# Tuning a minibinder against methyltransferase G

The target is ribosomal RNA small subunit methyltransferase G from Herminiimonas arsenicoxydans.

Target sequence: MKAFDRPALTAILVEGARGLSLTLSEAQITKLIDYLALMVKWNSVYNLTAVRDPLQMVTQHLLDSLAAVSAFAGAKNVLDVGAGGGLPGIVLAIWAAEAEPEMRVSLIDTVHKKTAFLTQVKAELGLANVSVHTARVEQWNAPHKFDVITSRAFAELNDFVNWSGHLLDEGGEFIALKGVAPDTEVAHLPAGWKVREVRPLQVPTLQAERHLIFIERG

Starting binder, a 64-residue minibinder: QAPLTDEQVFRLQNKHLLSPGSDDDEDEEDTPEGRARRRARYLALSPEKRAEVREILYDLFGPQ

Backbone model:
Amino acid sequence: MKAFDRPALTAILVEGARGLSLTLSEAQITKLIDYLALMVKWNSVYNLTAVRDPLQMVTQHLLDSLAAVSAFAGAKNVLDVGAGGGLPGIVLAIWAAEAEPEMRVSLIDTVHKKTAFLTQVKAELGLANVSVHTARVEQWNAPHKFDVITSRAFAELNDFVNWSGHLLDEGGEFIALKGVAPDTEVAHLPAGWKVREVRPLQVPTLQAERHLIFIERG
Amino acid sequence: QAPLTDEQVFRLQNKHLLSPGSDDDEDEEDTPEGRARRRARYLALSPEKRAEVREILYDLFGPQ
């Protein structure tokens, strides 16, 4: 396995964050790079993600998630459904610890391998604002509702809102991270849900399309 | 620091449904067949990768 080149990864992260108009603290940068280091270590034996190159992890995982964090400003209780290796939820939590200190991020996934990894990430990085849950979201009886429910690559939008909607606060919204604009999925949203906004994102050094889809009751 | 024994690894992998080297989440079943698969996958790893598994499990679940 290639050596984990922290200075090179840090430089790409800092430059990409600058392109997003984000100034990350030294603590945030350290935690983001430590998160990647844990992911590389786990990937060596537990196949967490298809992206194996640490340089690609900075762009396709860290910067991809960082491009979305400002959309969560003001949220208090965020749920990341199908959290997987922790994207966007772990990145959001690292950012929010300083930028939105009242924000709490819950990560849920059905796969024990994923939630075991996320539990180690929380513990090693000292993420007091994170909780990790192993459950099917449609059957999960959470201790409270959420003002934002988010997902990256979890499900099509209709399944996402149908399975998770019982957990959303009355004034809350879904934020789905998608690649191409999901016109067909938007057209097939179930009754009672509507798109508030389709927001294109520009992710530095990533040449693929990215969009945030904001969904509210109505 | 003493590395985990193979028996400790199997116990932790079965308790937490962790299957090394698997792309398929169906190995997450707590059945005799699932336990046998997890054991076989661990034993099929190189010595270097078995050491990495032990380190991960110790860091996550070890006696602190």
């Amino acid at each position: 396995m290639k050596a984990f080149d922290r200075p090179a990864l840090t430089a790409i992260l800092v430059e990409g964050a600058r392109g997003l108009s984000l100034t990350l603290s030294e603590a945030q940068i350290t935690k983001l790079i430590d998160y990647l280091a844990l992911m590389v270590k786990w990937n060596s034996v537990y196949n967490l993600t298809a992206v194996r190159d640490p340089l690609q992890m900075v762009t396709q995982h860290l910067l991809d998630s960082l491009a979305a964090v400002s959309a969560f400003a003001g949220a208090k209780n965020v749920l990341d459904v199908g959290a997987g290796g922790g994207l966007p939820g772990i990145v959001l939590a690292i950012w929010a610890a300083e930028a939105e200190p009242e924000m709490r991020v819950s990560l849920i996934d059905t796969v024990h391998k994923k939630t075991a990894f996320l539990t180690q990430v929380k513990a090693e990085l000292g993420l007091a604002n994170v909780s990790v849950h192993t459950a099917r979201v449609e059957q999960w009886n959470a201790p409270h509702k959420f003002d934002v429910i988010t997902s990256r690559a979890f499900a099509e939008l209709n399944d996402f809102v149908n399975w998770s909607g019982h957990l959303l606060d009355e004034g809350g919204e879904f934020i789905a991270l998608k690649g191409v604009a999901p016109d067909t999925e938007v057209a097939h949203l179930p009754a009672g849900w509507k798109v508030r906004e389709v927001r294109p994102l520009q992710v530095p050094t990533l040449q693929a399309e990215r969009h945030l889809i904001f969904i509210e009751r109505g | 620091q003493a590395p985990l024994t193979d028996e400790q690894v199997f116990r932790l992998q079965n308790k937490h449904l962790l299957s090394p080297g698997s792309d398929d989440d169906e190995d997450e079943e707590d059945t005799p067949e699932g336990r046998a698969r997890r054991r076989a996958r661990y034993l099929a790893l190189s010595p270097e990768k078995r050491a990495e598994v032990r380190e991960i499990l110790y860091d996550l679940f070890g006696p602190q």

Every structure and binding effect described here is a computational prediction, and none has been measured.

## Step 1: Gln13→Phe/Leu60→His

Gln13 lies in the binder's first helix and Leu60 in its third. The model cannot place the starting design reliably on the target, so neither has known partners. Would you expect Gln13→Phe/Leu60→His to help this binder engage the target?

No, it is predicted to hinder engagement. The placement remains uncertain, leaving no contacts to explain the decline, and the starting sequence stays as the working design.

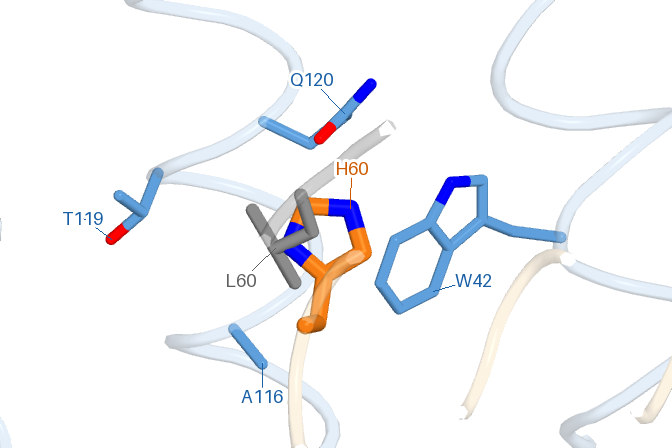
Leu60→His near the target's Trp42, Ala116, Thr119 and Gln120, with the old side chain gray, the new one orange and target residues blue. The close-ups each come from a single predicted structure, whose polar contacts are dashed; the text follows the consensus of the predictions, so the two can differ.

## Step 2: Asp27→Glu/Glu52→Ile

The binder's Asp27 sits in a loop and Glu52 in helix 3, both still without assignable contacts. Does Asp27→Glu/Glu52→Ile disrupt the predicted association with the target?

No, modelled association improves greatly. Ile52 rests against the target's Lys41 and Val45, while Glu27 has no consistent partner. A branched hydrocarbon plausibly suits valine and the nonpolar stem of lysine, although the two substitutions cannot be credited separately. Both enter the working design.

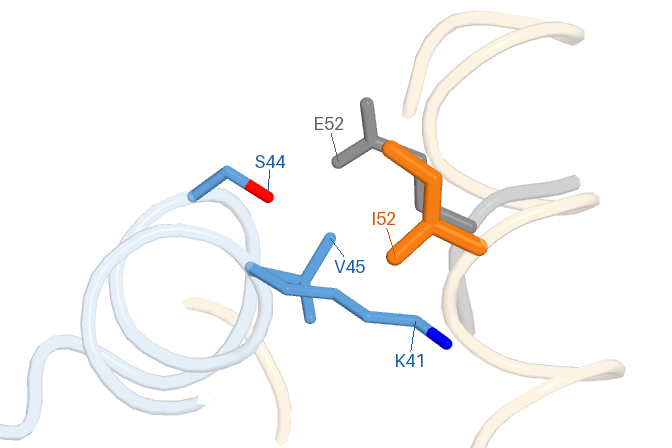
Glu52→Ile beside the target's Lys41, Ser44 and Val45.

## Step 3: Leu57→Ala

Leu57, in binder helix 3, only grazes the target's Tyr46. Assume Leu57→Ala is introduced. Is binding predicted to drop?

Yes, it is predicted to drop. Ala57 makes no lasting contact with the target. The lost touch is so light that leucine may also matter for supporting the binder's own fold. Leu57 stays.

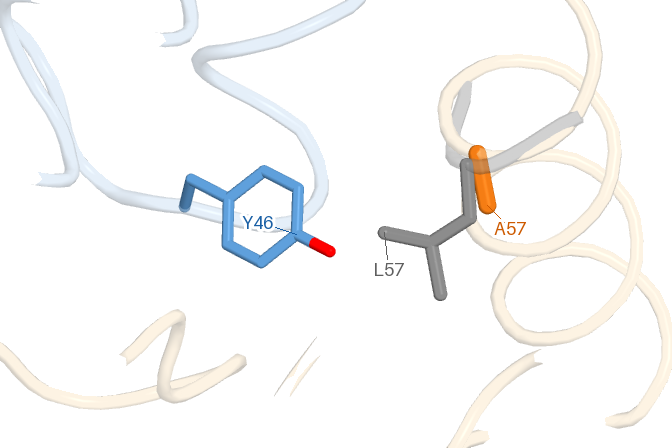
Leu57→Ala near the target's Tyr46.

## Step 4: Asp24→Met

The binder's loop residue Asp24 brushes the target's Asn47 and Lys113. In the computational model, does Asp24→Met tighten or loosen the complex?

It tightens the modelled complex. Met24 lies along the target loop formed by Asn47, Leu48, Thr49 and Ala50. Elsewhere, the binder's Glu27 gains a hydrogen bond to the target's Thr110 and a salt bridge with Arg136. The long, flexible methionine probably covers surface that a short, charged aspartate cannot, and may help position the rest of the binder loop. Met24 is carried forward.

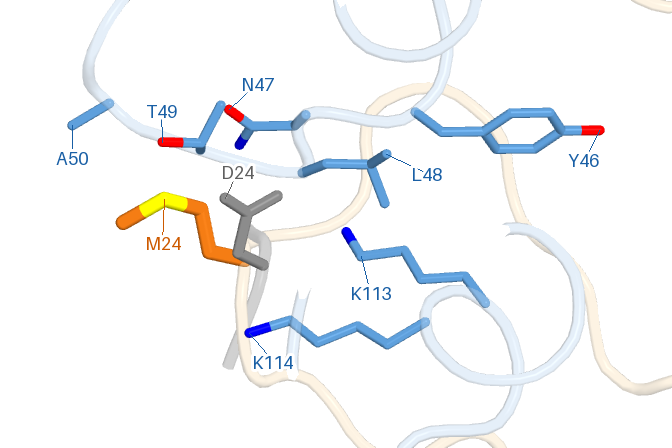
Asp24→Met with the target's Tyr46 through Ala50, Lys113 and Lys114.

## Step 5: Lys15→Ala

Lys15, in binder helix 1, has no persistent contact with the target. What impact does Lys15→Ala have on predicted binding strength?

Predicted binding strength decreases. Ala15 has no target partner either, so the contacts do not explain the result. The working design keeps Lys15.

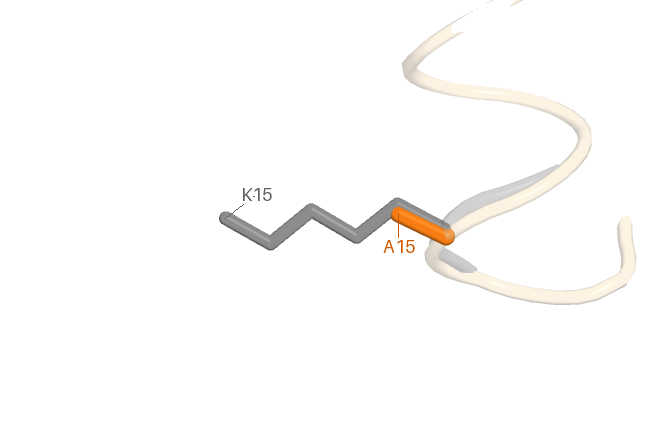
Lys15→Ala, with no target residue close enough to be drawn.

## Step 6: Asp59→Thr

Asp59, in binder helix 3, forms a salt bridge with the target's Lys41 but also sits near the like charge of its Glu124. Would you expect Asp59→Thr to help the binder engage?

No, the model expects weaker engagement. Thr59 touches the target's Gln120, but as a neutral residue it cannot keep the salt bridge. The binder also loses Glu27's hydrogen bond to Thr110 and Glu55's packing against Lys41. Together these losses seem to outweigh any relief from repulsion, and Asp59 is retained.

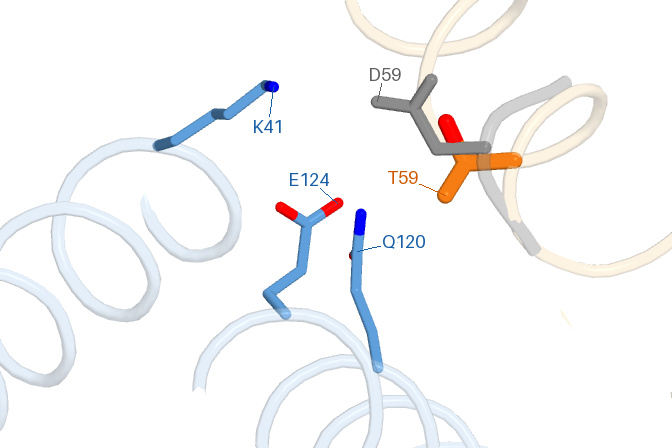
Asp59→Thr among the target's Lys41, Gln120 and Glu124.

## Step 7: Asn14→Asp/Leu18→Ile

Asn14, in binder helix 1, has no regular partner, while Leu18 in the loop leans on the target's Lys113 and Ala116. Does Asn14→Asp/Leu18→Ile disrupt association in the model?

No, predicted association is strongly promoted. Asp14 remains unpartnered, but Ile18 meets the target's Trp42 and Tyr46 as well as Lys113. The binder's Pro20 gains contact with Val45, while its Asp59 gives up the salt bridge with Lys41.

Isoleucine branches closer to the backbone than leucine, which may fit it better against the two aromatic rings, though Asp14 could contribute indirectly. Both substitutions join the working design.

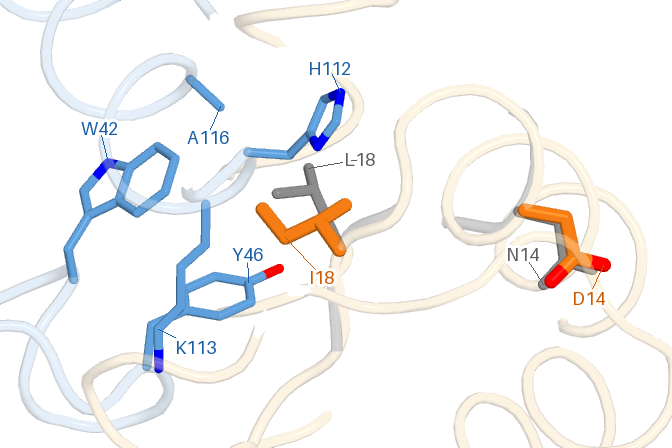
Leu18→Ile and Asn14→Asp, with the target's Trp42, Tyr46, His112, Lys113 and Ala116.

## Step 8: Pro20→Thr/Glu55→Asp

The binder's loop residue Pro20 sits against the target's Val45 and Tyr46. Glu55, in helix 3, both lies along the target's Lys41 and pairs with its charge. With Pro20→Thr/Glu55→Asp in place, is binding predicted to fall?

Yes, it is predicted to fall sharply. Thr20 keeps both of proline's neighbors, and the shorter Asp55 keeps the salt bridge but not the packing. The binder's Ile18 trades the target's Trp42 for His112. Losing proline's rigidity may let the loop shift, and losing glutamate's reach may add to the cost. Neither substitution is kept.

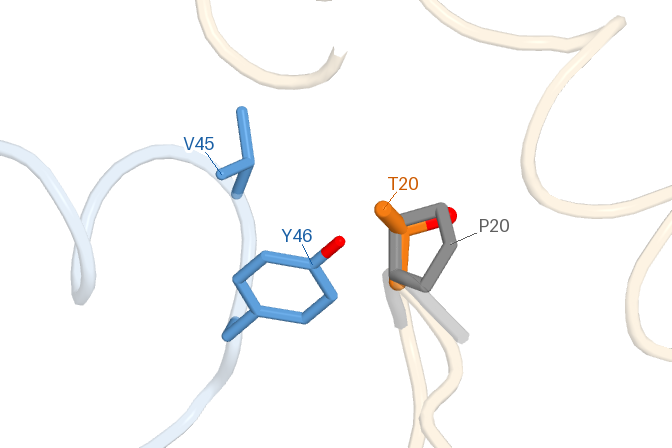
Pro20→Thr beside the target's Val45 and Tyr46.

## Step 9: Glu26→Phe

Glu26, in the binder loop, makes only glancing contact with the target's Val111. Does Glu26→Phe tighten or loosen the computed complex?

It loosens the computed complex considerably. Phe26 still only skims Val111, and the binder's Pro20 loses contact with the target's Val45. The ring apparently finds nowhere to bury itself and may unsettle the loop, though the contacts explain the large drop only in part. Glu26 stays.

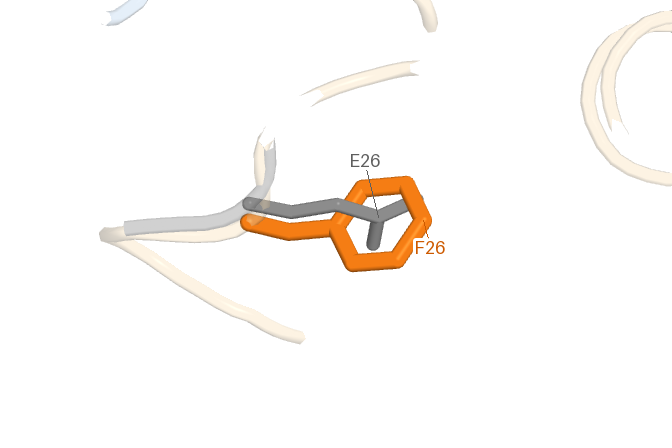
Glu26→Phe, with no target residue near enough to appear.

## Step 10: Ile18→Ala/Phe61→Tyr

The binder's Ile18 nestles against the target's Trp42, Tyr46 and Lys113, while Phe61 in helix 3 has no stable partner. How does Ile18→Ala/Phe61→Tyr affect predicted binding strength?

Predicted strength decreases by a wide margin. Ala18 retains only Lys113, and Tyr61 lightly touches the target's Ala116. A methyl group is probably too small to reach the aromatic pair, although a cost from Tyr61 cannot be excluded. The working design is unchanged.

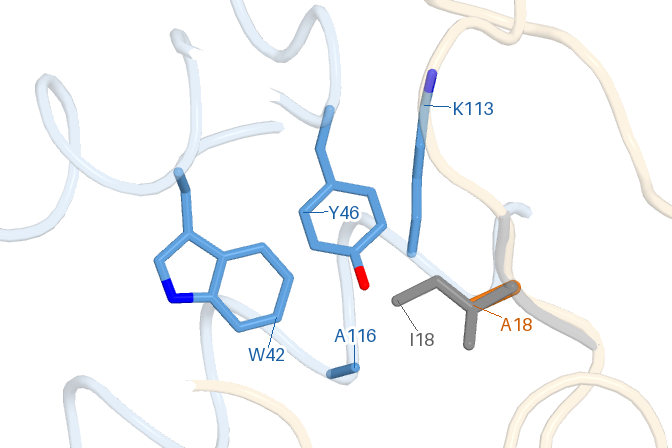
Ile18→Ala with the target's Trp42, Tyr46, Lys113 and Ala116.

## Step 11: Met24→Leu/Ile56→Arg

The binder's Met24 covers the target's Asn47 through Ala50, and its backbone hydrogen-bonds to Lys114. Ile56, in helix 3, fits against the target's Lys41, Trp42 and Tyr46. Would you expect Met24→Leu/Ile56→Arg to aid engagement?

No, predicted engagement is far poorer, and the model no longer settles on a trustworthy placement. Arginine would bring a bulky positive charge into a largely nonpolar patch beside Lys41, and branched leucine may follow the target loop less well than methionine. Either could be responsible, and both are dropped.

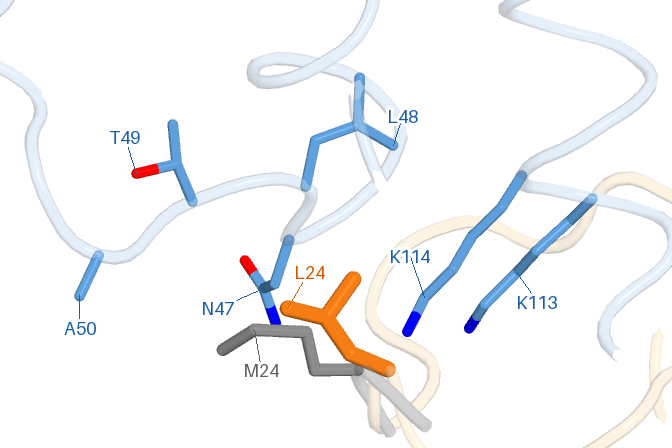
Met24→Leu with the target's Asn47 through Ala50, Lys113 and Lys114.

## Step 12: Ile18→Leu/Ser19→Pro

In the binder loop, Ile18 contacts the target's Trp42, Tyr46 and Lys113, and Ser19 just reaches Tyr46. Is Ile18→Leu/Ser19→Pro predicted to disrupt association?

Yes, the predicted disruption is severe. Leu18 returns to Lys113 and Ala116, away from the aromatic rings, while Pro19 only brushes Tyr46. The binder's Asp59 regains its salt bridge with Lys41, but Pro20 parts from Val45 and Leu60 from Ala116.

This largely reverses the contact changes of step 7, suggesting that shape matters at position 18, though proline may also strain the loop. Ile18 and Ser19 remain.

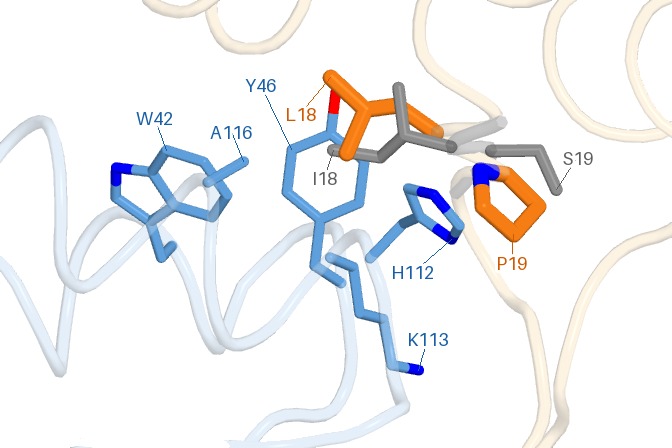
Ile18→Leu and Ser19→Pro, with the target's Trp42, Tyr46, His112, Lys113 and Ala116.

## Step 13: Ile18→Gln

Here the binder's Ile18, with its target neighbors Trp42, Tyr46 and Lys113, is changed alone. Assume Ile18→Gln is introduced. Is binding predicted to weaken?

Yes, it is predicted to weaken. Gln18 gives up that packing and hydrogen-bonds to the backbone of the target's His112. The binder also loses the packing of Pro20 against Val45 and of Glu55 against Lys41. A polar bond seems a poor trade for a nonpolar fit that leucine and alanine also fail to reproduce. Ile18 is kept.

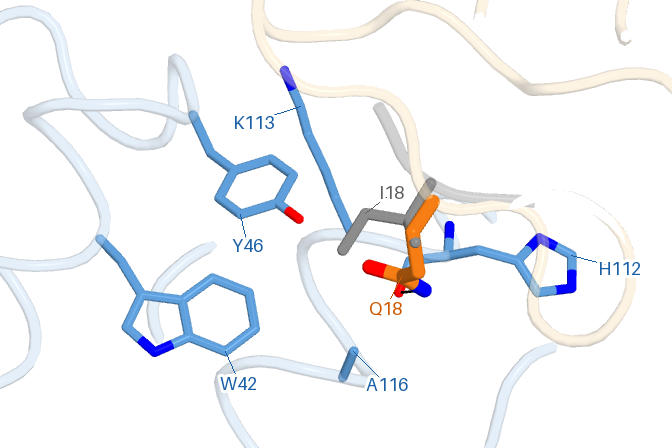
Ile18→Gln among the target's Trp42, Tyr46, His112, Lys113 and Ala116.

## Step 14: Leu17→Ala

Leu17, in the binder loop, rests against the target's His112. In the model, does Leu17→Ala tighten or loosen the complex?

It loosens the modelled complex greatly. Ala17 still reaches His112, but the binder's Pro20 loses both Val45 and Tyr46, and Glu27 loses its hydrogen bond to Thr110. These more distant losses suggest that leucine's bulk helps hold the whole loop in position. Leu17 stays.

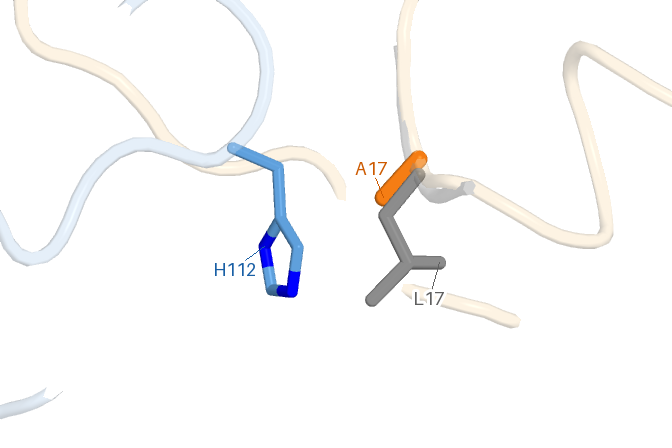
Leu17→Ala beside the target's His112.

## Step 15: Glu27→Lys/Lys49→Arg

The binder's Glu27 hydrogen-bonds to the target's Thr110 and forms a salt bridge with Arg136. Lys49, in helix 3, lies against the target's Val45. What does Glu27→Lys/Lys49→Arg do to predicted binding strength?

Predicted binding strength decreases. Arg49 preserves the Val45 contact, whereas Lys27 loses both interactions and puts a positive charge near Arg136. Charge reversal is the likelier cause, although the pair is not tested separately. Neither is adopted.

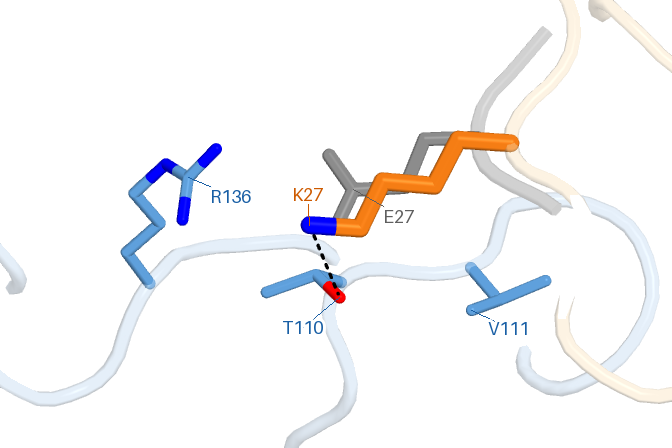
Glu27→Lys with the target's Thr110, Val111 and Arg136.

## What this target wants

The best design is the one reached in step 7, carrying Asn14→Asp/Leu18→Ile/Asp24→Met/Asp27→Glu/Glu52→Ile. It is predicted to bind far better than the start, with a confidently modelled interface.

Final sequence: QAPLTDEQVFRLQDKHLISPGSDMDEEEEDTPEGRARRRARYLALSPEKRAIVREILYDLFGPQ

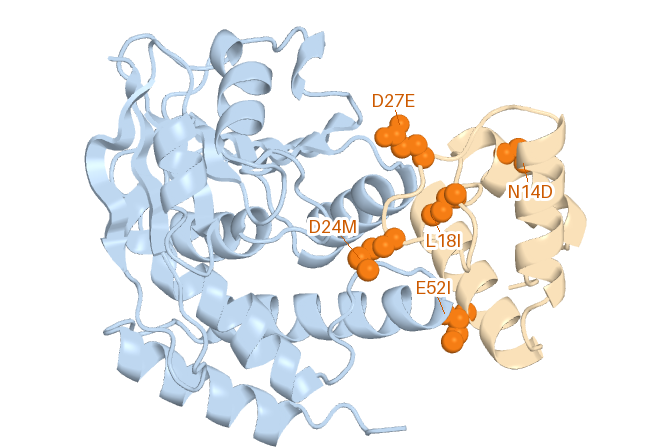
The whole final complex, with the target pale blue, the binder pale orange and side chains that differ from the start as orange spheres.

The predictions favor nonpolar cover for the target's Lys41, Trp42, Val45 and Tyr46, supplied by Ile18 and Pro20 from the binder loop and Ile52, Val53 and Ile56 from helix 3. Isoleucine fares best of the residues tried at position 18. The binder's Leu60 extends this surface from Trp42 to Ala116, Thr119 and Gln120.

Along the binder loop, they favor bulky Leu17 against the target's His112 and flexible Met24 across Asn47 through Ala50. The backbone from Gly21 to Met24 adds hydrogen bonds to the target's Val45, Asn47, Lys113 and Lys114. Acidic side chains suit the target's positive charges, with the binder's Asp25 facing Lys114, Glu27 facing Arg136 and Glu55 facing Lys41.

The predictions argue against shrinking Leu17 or Leu57, making position 18 polar or placing phenylalanine at 26. With less certainty, since each comes paired with another change, they disfavor positive charge at 27 or 56 and replacing Pro20. They also favor keeping Lys15 and Asp59, even though neither makes an evidently helpful contact in the final complex.